# Reading the interface of a minibinder for a general stress protein

The target is a general stress protein 17M-like domain-containing protein, possibly just one domain of it: MKPAVKEFHDDTELMAEVRRQASSGISKHDLYVVSHDDDRTERVAGATDANEPADLNELVGTRYTKKGEELRAIFEEFDFSSDEASDLEEKLDHGKILLLINT

The starting design is a 64-residue minibinder: SRPVVEGIIDFLIEASAEYRASGRRPSVRLYFKFQLARLVKKYRRYLTPEEIQFLARLFDFLLR

Co-folded model of the target and the binder:
């Protein structure tokens, strides 16, 4: 089942939304922050106790060498289609940050 | 390395218990899949490819 996606340009707006979702009873296991920049993702997720996805390359043997390929593989783990994963990755390329709500 | 593999097995046993307690929610399973991926990456130089494959299969079994 695919997560709900909310997109933001402003990290502060995303952090506020994470706090609203958590206050409504959404489990921390269900909230993920994704951006194209690993440092940005780590900082924003850490500030809100939301999760960040992990690099699956070593575990599942998927071979990708580019950040865009890694991000698309991660979105497919959330059950997005290849086309949807590409669309989401393109938003990240343009500086968006995403909140995935995976209940 | 044997202690690293055993530590990751212990993590998987605890994760499987939490996953079952959640009602086997796919979101909880994916959370633990990401945690396993982090552990494998962190300890990569202490793990053979065969040990990594074993741990991946164990995850699939315990968190089925």
């Amino acid at each position: 089942m695919k997560p709900a996606v909310k997109e933001f340009h402003d990290d502060t707006e995303l952090m506020a939304e994470v706090r609203r979702q958590a206050s409504s009873g959404i489990s921390k296991h269900d909230l993920y922050v994704v951006s194209h920049d690993d440092d940005r993702t780590e900082r924003v997720a850490g500030a809100t106790d939301a999760n960040e996805p992990a690099d699956l390359n070593e575990l599942v043997g998927t071979r990708y060498t580019k950040k865009g390929e890694e991000l698309r593989a991660i979105f497919e783990e959330f059950d997005f289609s290849s086309d949807e994963a590409s669309d989401l990755e393109e938003k990240l390329d343009h500086g968006k940050i995403l909140l995935l709500i995976n209940t | 390395s044997r202690p690293v593999v055993e530590g990751i097995i212990d993590f998987l046993i605890e994760a499987s218990a939490e996953y079952r307690a959640s009602g086997r929610r796919p979101s909880v399973r994916l959370y633990f899949k990401f945690q396993l991926a982090r552990l494998v990456k962190k300890y990569r130089r202490y793990l053979t490819p065969e040990e990594i494959q074993f741990l991946a299969r164990l995850f699939d079994f315990l968190l089925r």

All structures and binding effects described here come from computation, and none has been measured.

The site combines a largely nonpolar patch of the target (Y32, P53, A54, L56, L59 and F78) with polar residues such as H29, D30, E52, E58, E77 and N102. The binder presents mainly its second helix, with some help from the other two helices and the connecting loops. Each round is compared with the parent sequence, meaning the best design up to that point.

## Round 1: L36V

What happens when the binder's L36, in helix 2, is shortened to valine? L36V is predicted to be tolerated, with little change in affinity. Leucine rests against the target's L59, and valine still reaches it, so a smaller nonpolar side chain seems sufficient. With nothing gained, the parent sequence stays.

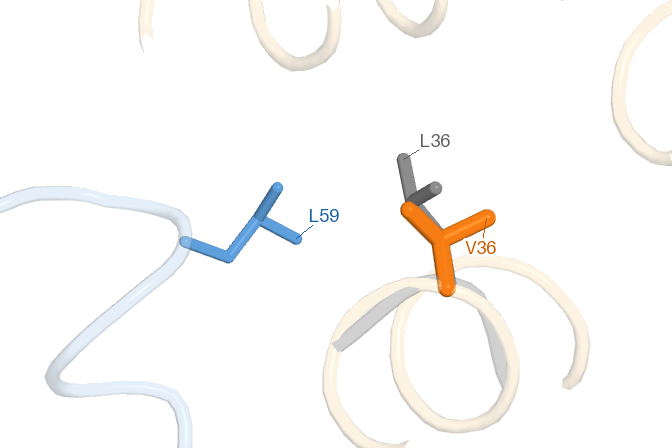
L36V beside the target's L59, with the old side chain in gray, the new one in orange and target residues in blue. In every panel, a dashed line is a polar contact in that particular model; only those that persist from model to model count as bonds in the text.

## Round 2: R25A

How does the binder respond to R25A, in the loop before helix 2? The modelled interaction stays about as strong. Arginine forms a salt bridge with the target's D30, whereas alanine makes no lasting contact. Other contacts shift too: the binder's K33, for example, leaves the target's E77 for L56 and L59. The bridge may be worth little, as exposed ion pairs often are, or the rearrangement may compensate. R25 remains.

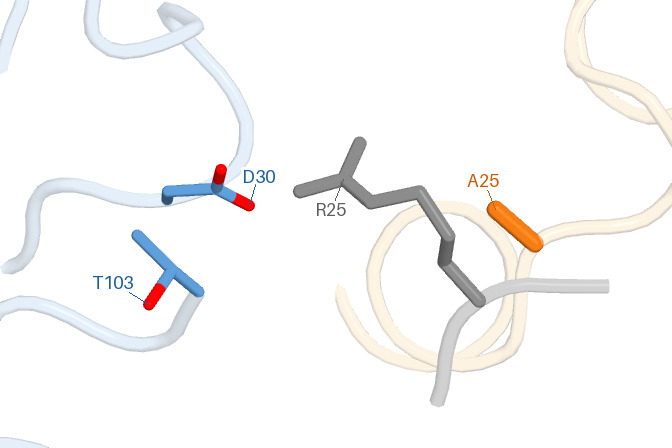
R25A with the target's D30 and T103.

## Round 3: F34R

What follows from placing arginine at position 34, midway along helix 2? F34R is expected to reduce affinity sharply. Phenylalanine nestles among the target's Y32, P53, A54, L56 and F78, but the arginine variant cannot be placed reliably on the target. Burying a charge among these side chains probably costs too much lost hydration. The substitution is dropped.

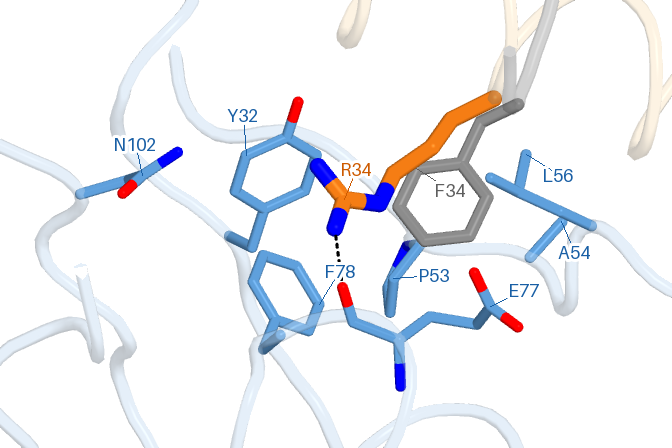
F34R with target residues including Y32, P53, L56 and F78.

## Round 4: A37E

And glutamate in place of A37, one turn further along? With A37E, the modelled interaction gets weaker. Alanine fits against the target's L56 and L59. Glutamate keeps these neighbours, reaches A54 and hydrogen-bonds to the backbone of E58 and L59, while the binder's R44 stops leaning on E58. The added contacts apparently cannot pay for an acid beside leucines on an already acidic surface. A37 stays.

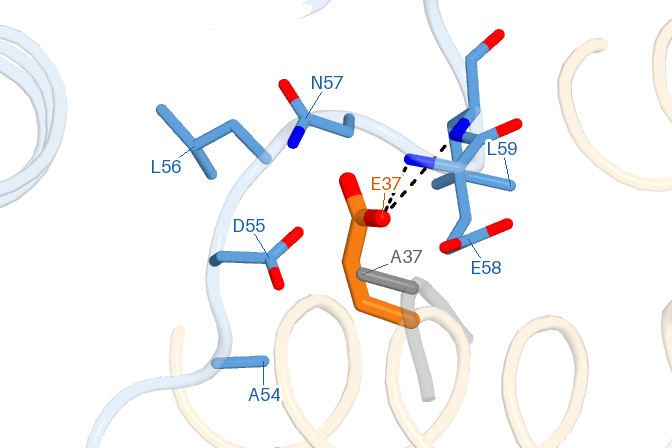
A37E with the target's A54 to L59.

## Round 5: F34M

How does methionine compare with phenylalanine at position 34? F34M is expected to enhance affinity. Methionine keeps the ring's contacts with the target's Y32, P53, A54 and F78, but gives up L56. The binder's K33 now lies against L56 and L59 instead of pairing with E77, and its R38 trades a backbone hydrogen bond to the target's E52 for a salt bridge with that residue. A flexible, unbranched, nonpolar chain may fit this hollow better than a rigid ring. F34M enters the parent sequence.

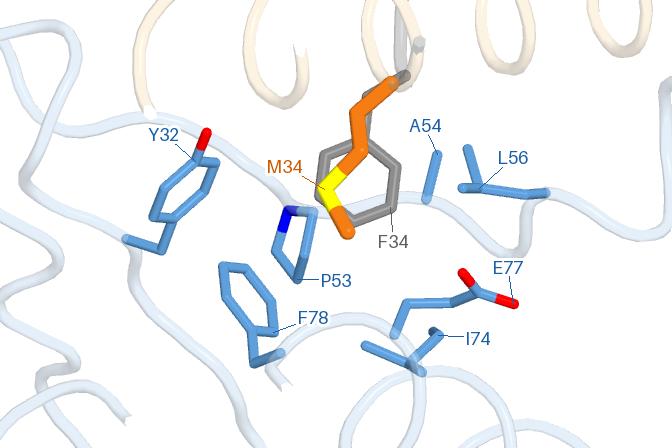
F34M with target residues including Y32, P53, A54 and F78.

## Round 6: V40R

What does V40R do, near the end of helix 2? It is predicted to be severely damaging. Valine sits against the target's L59, and with arginine no dependable binding arrangement emerges. Although the target's acidic E58 is nearby, a long charged chain probably crowds the surface and spoils the nonpolar contact with L59. V40 is retained.

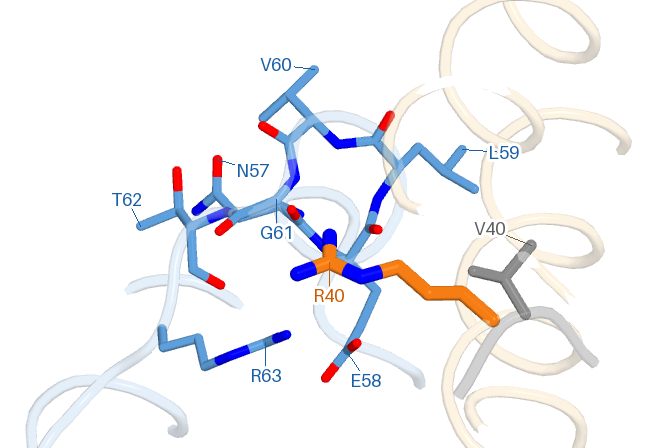
V40R, with the variant laid onto the earlier design's pose, beside target residues N57 to R63.

## Round 7: M34F and A56V

What if phenylalanine returns to position 34 while the binder's A56, in helix 3, becomes valine? Together, M34F and A56V are expected to reduce affinity. The ring regains the target's L56, and valine settles against L59, which alanine only grazes. A salt bridge from the binder's K41 to the target's E70 disappears. Round 5 makes the loss of methionine the likelier cause, though this pair cannot reveal what valine does alone. Neither is kept.

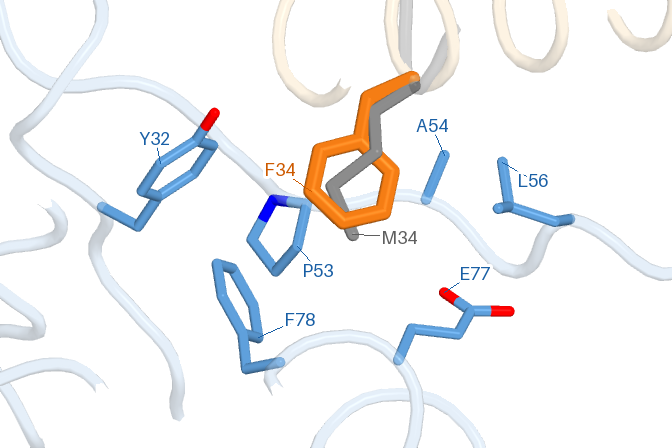
M34F with target residues including Y32, L56 and F78.

## Round 8: S27L and M34Y

How do S27L, at the start of helix 2, and M34Y fare together? The modelled interaction gets weaker. Leucine loses serine's hydrogen bond to the target's D30, keeps N102 and reaches F78. Tyrosine covers methionine's partners, adds L56 and hydrogen-bonds to E77. However, the binder's R38 and K41 lose their salt bridges to the target's E52 and E70. A ring may again suit position 34 less well, but either substitution could be responsible, and both are set aside.

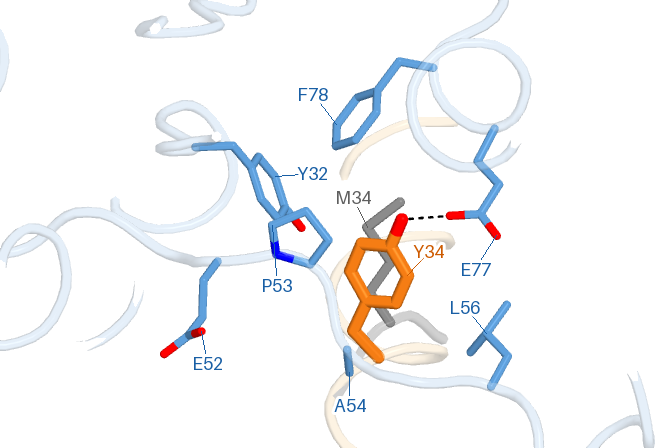
M34Y with target residues including Y32, E52, E77 and F78.

## Round 9: R38Q

What comes of removing the charge at position 38 of helix 2? R38Q is predicted to leave affinity roughly unchanged. Arginine lies along the target's E52 and A54 and forms a salt bridge with E52. Glutamine keeps A54 and hydrogen-bonds to the backbone of E52 and P53. One polar interaction seems able to stand in for another here. The parent sequence keeps R38.

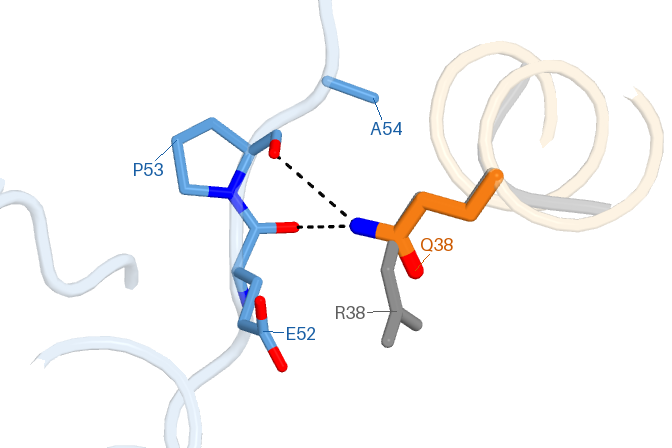
R38Q with the target's E52, P53 and A54.

## Round 10: V28A

What is the effect of trimming V28, early in helix 2, to alanine? V28A is predicted to be advantageous. Neither residue has a persistent contact with the target, so direct contacts do not explain the gain. Nearby, the binder's S27 picks up the target's T103, and the binder's Y31 takes over from E18 in hydrogen-bonding to the target's H29. Alanine favors helices more than valine does, and may help this end of the helix settle. V28A joins F34M in the parent sequence.

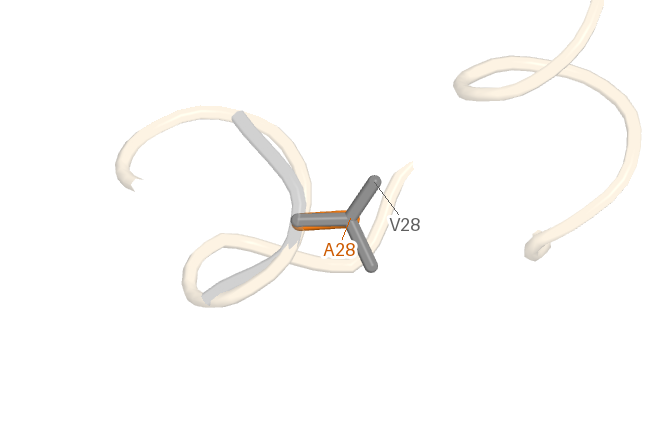
V28A, with no target residue close enough to be drawn.

## Round 11: I52R

How does arginine behave at the binder's position 52, in helix 3? I52R is predicted to be tolerated, without a clear gain. Isoleucine presses against the target's L59, while arginine only brushes E58, L59 and G61. This position probably lies far enough toward the rim for a charge to stay in water, unlike position 40. I52 is kept.

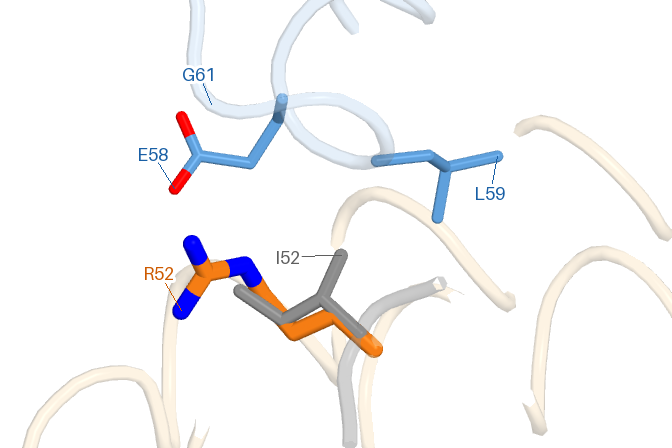
I52R with the target's E58, L59 and G61.

## Round 12: M34V and L36F

What results from combining M34V and L36F in helix 2? The modelled interaction gets much weaker. Valine still meets the target's Y32, P53 and A54 but falls short of F78, while phenylalanine contacts L59 just as leucine does. An underfilled hollow at position 34 is a plausible cause, as is excess bulk at 36, and the two cannot be separated. Both are discarded.

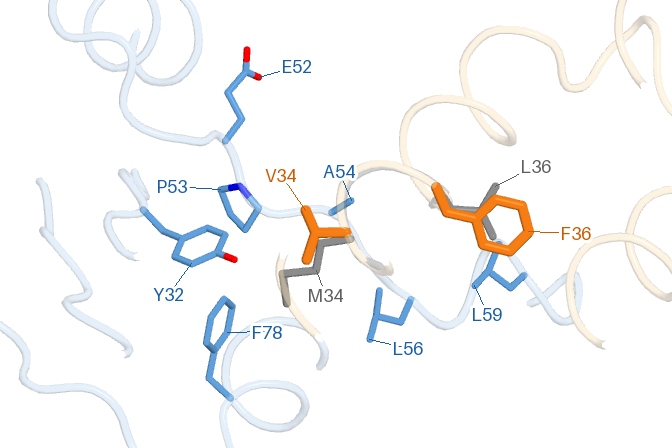
M34V and L36F with target residues including Y32, P53, L59 and F78.

## Round 13: M34R

What does arginine do at position 34 in the current parent sequence? M34R is expected to reduce affinity greatly. Methionine's contacts with the target's Y32, P53, A54 and F78 give way to an uncertain placement of the binder, echoing round 3. Both side chains are long and flexible, so those qualities seem useless here if the tip is charged. M34 stays.

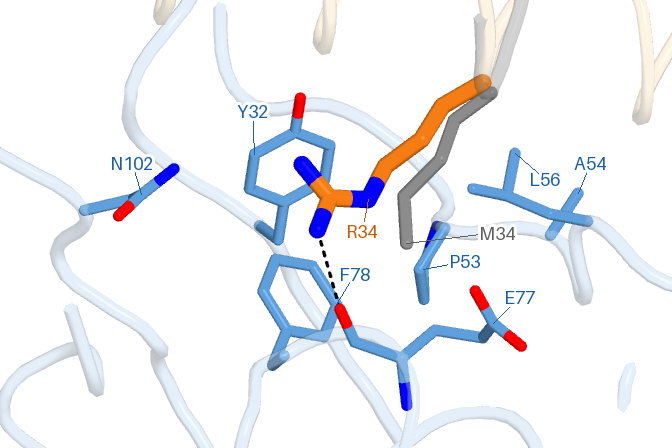
M34R with target residues including Y32, P53, A54 and F78.

## Round 14: M34L

And leucine at the same position? M34L is predicted to be highly damaging. Leucine keeps the target's Y32 but loses P53, A54 and F78, turning instead to N51, D55 and L56. The binder's R38 also comes away from the target's E52 and A54, which suggests a shift of the helix. Leucine resembles methionine in size and oiliness, so its shorter, branched shape is the probable problem. Methionine remains.

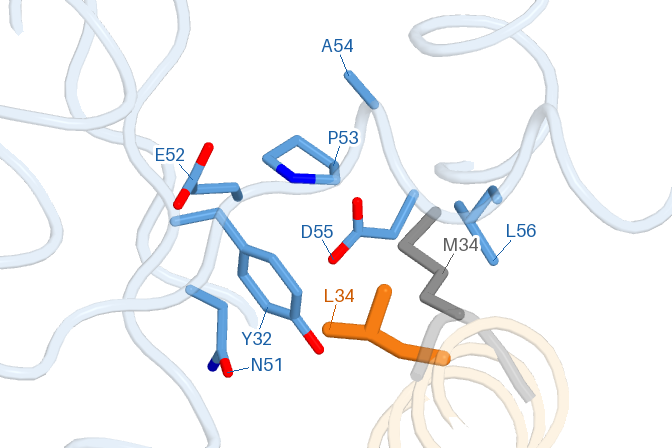
M34L with target residues including Y32, N51, D55 and L56.

## Round 15: S27A and A56V

How does the binder fare with S27A in helix 2 and A56V in helix 3? The pair is expected to enhance affinity. Alanine stays against the target's N102 and T103 but loses serine's hydrogen bond to the T103 backbone, which the binder's R25 now engages. Valine firms up a glancing contact with the target's L59, and the binder's R44 gains a hydrogen bond to the backbone of E58.

The bridge from the binder's K41 to the target's E70 vanishes, as in rounds 7 and 8, so it appears dispensable. Neither substitution is tried alone, so the credit belongs to the pair, and both are carried forward.

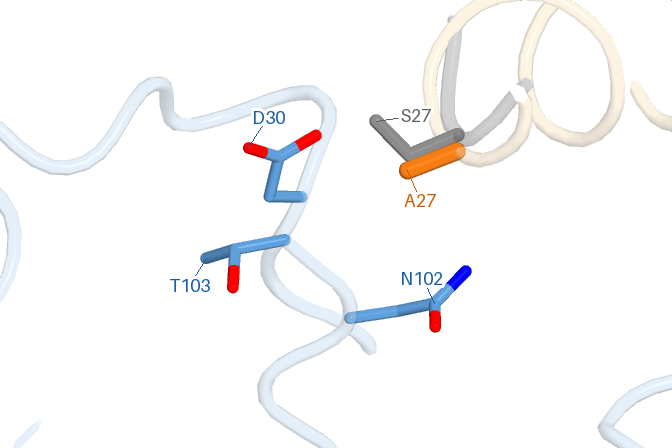
S27A with the target's D30, N102 and T103.

## Round 16: E18D

What changes when E18, in helix 1, is shortened to aspartate? E18D is predicted to be essentially neutral. By now glutamate only skims the target's H29, and aspartate makes no sustained contact, so there seems to be little to lose. The parent sequence keeps E18.

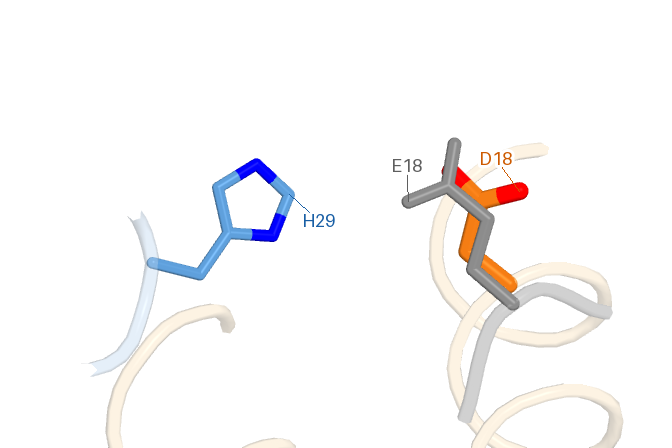
E18D with the target's H29.

## The resulting design

The best design overall comes from round 15 and carries S27A, V28A, F34M and A56V: SRPVVEGIIDFLIEASAEYRASGRRPAARLYFKMQLARLVKKYRRYLTPEEIQFLVRLFDFLLR

It is predicted to bind far better than the starting design, and its interface is modelled with confidence.

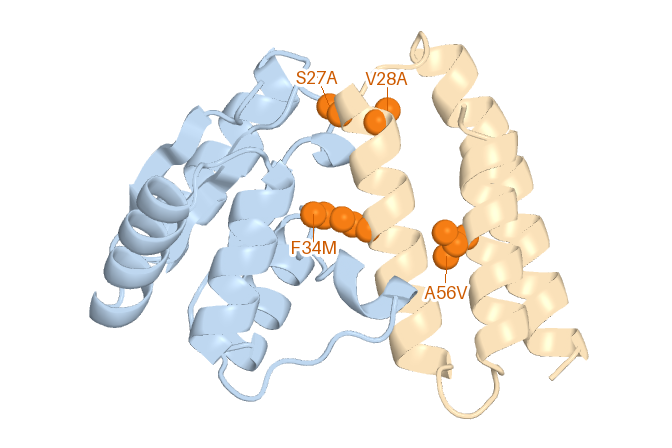
The whole final complex, with the target in pale blue, the binder in pale orange and the side chains that differ from the start as orange spheres.

## What this target wants from a binder

The predictions favor, above all, a long, flexible, uncharged side chain at binder position 34, reaching the target's Y32, P53, A54 and F78. Methionine does best. Phenylalanine is a weaker option, and arginine and leucine should be avoided. Tyrosine and valine also fare poorly, though each is seen only with another substitution.

They also favor nonpolar cover for the target's L59, supplied by binder positions 36, 37, 40, 52 and 56. Alanine suits 37 and valine suits 40, where glutamate and arginine, respectively, are predicted to be damaging. Position 36 accepts leucine or valine, and 52 tolerates even arginine. At the start of helix 2, small residues are preferred: alanine at 28, and alanine at 27 when paired with valine at 56.

Around this core, the binder's R25, Y31, R38 and R44 make polar contacts with the target's D30, H29, E52 and E58, respectively. Those tested, at 25 and 38, appear replaceable. The predictions favor a close nonpolar fit at the centre, with charges left at the rim, over simply adding contacts.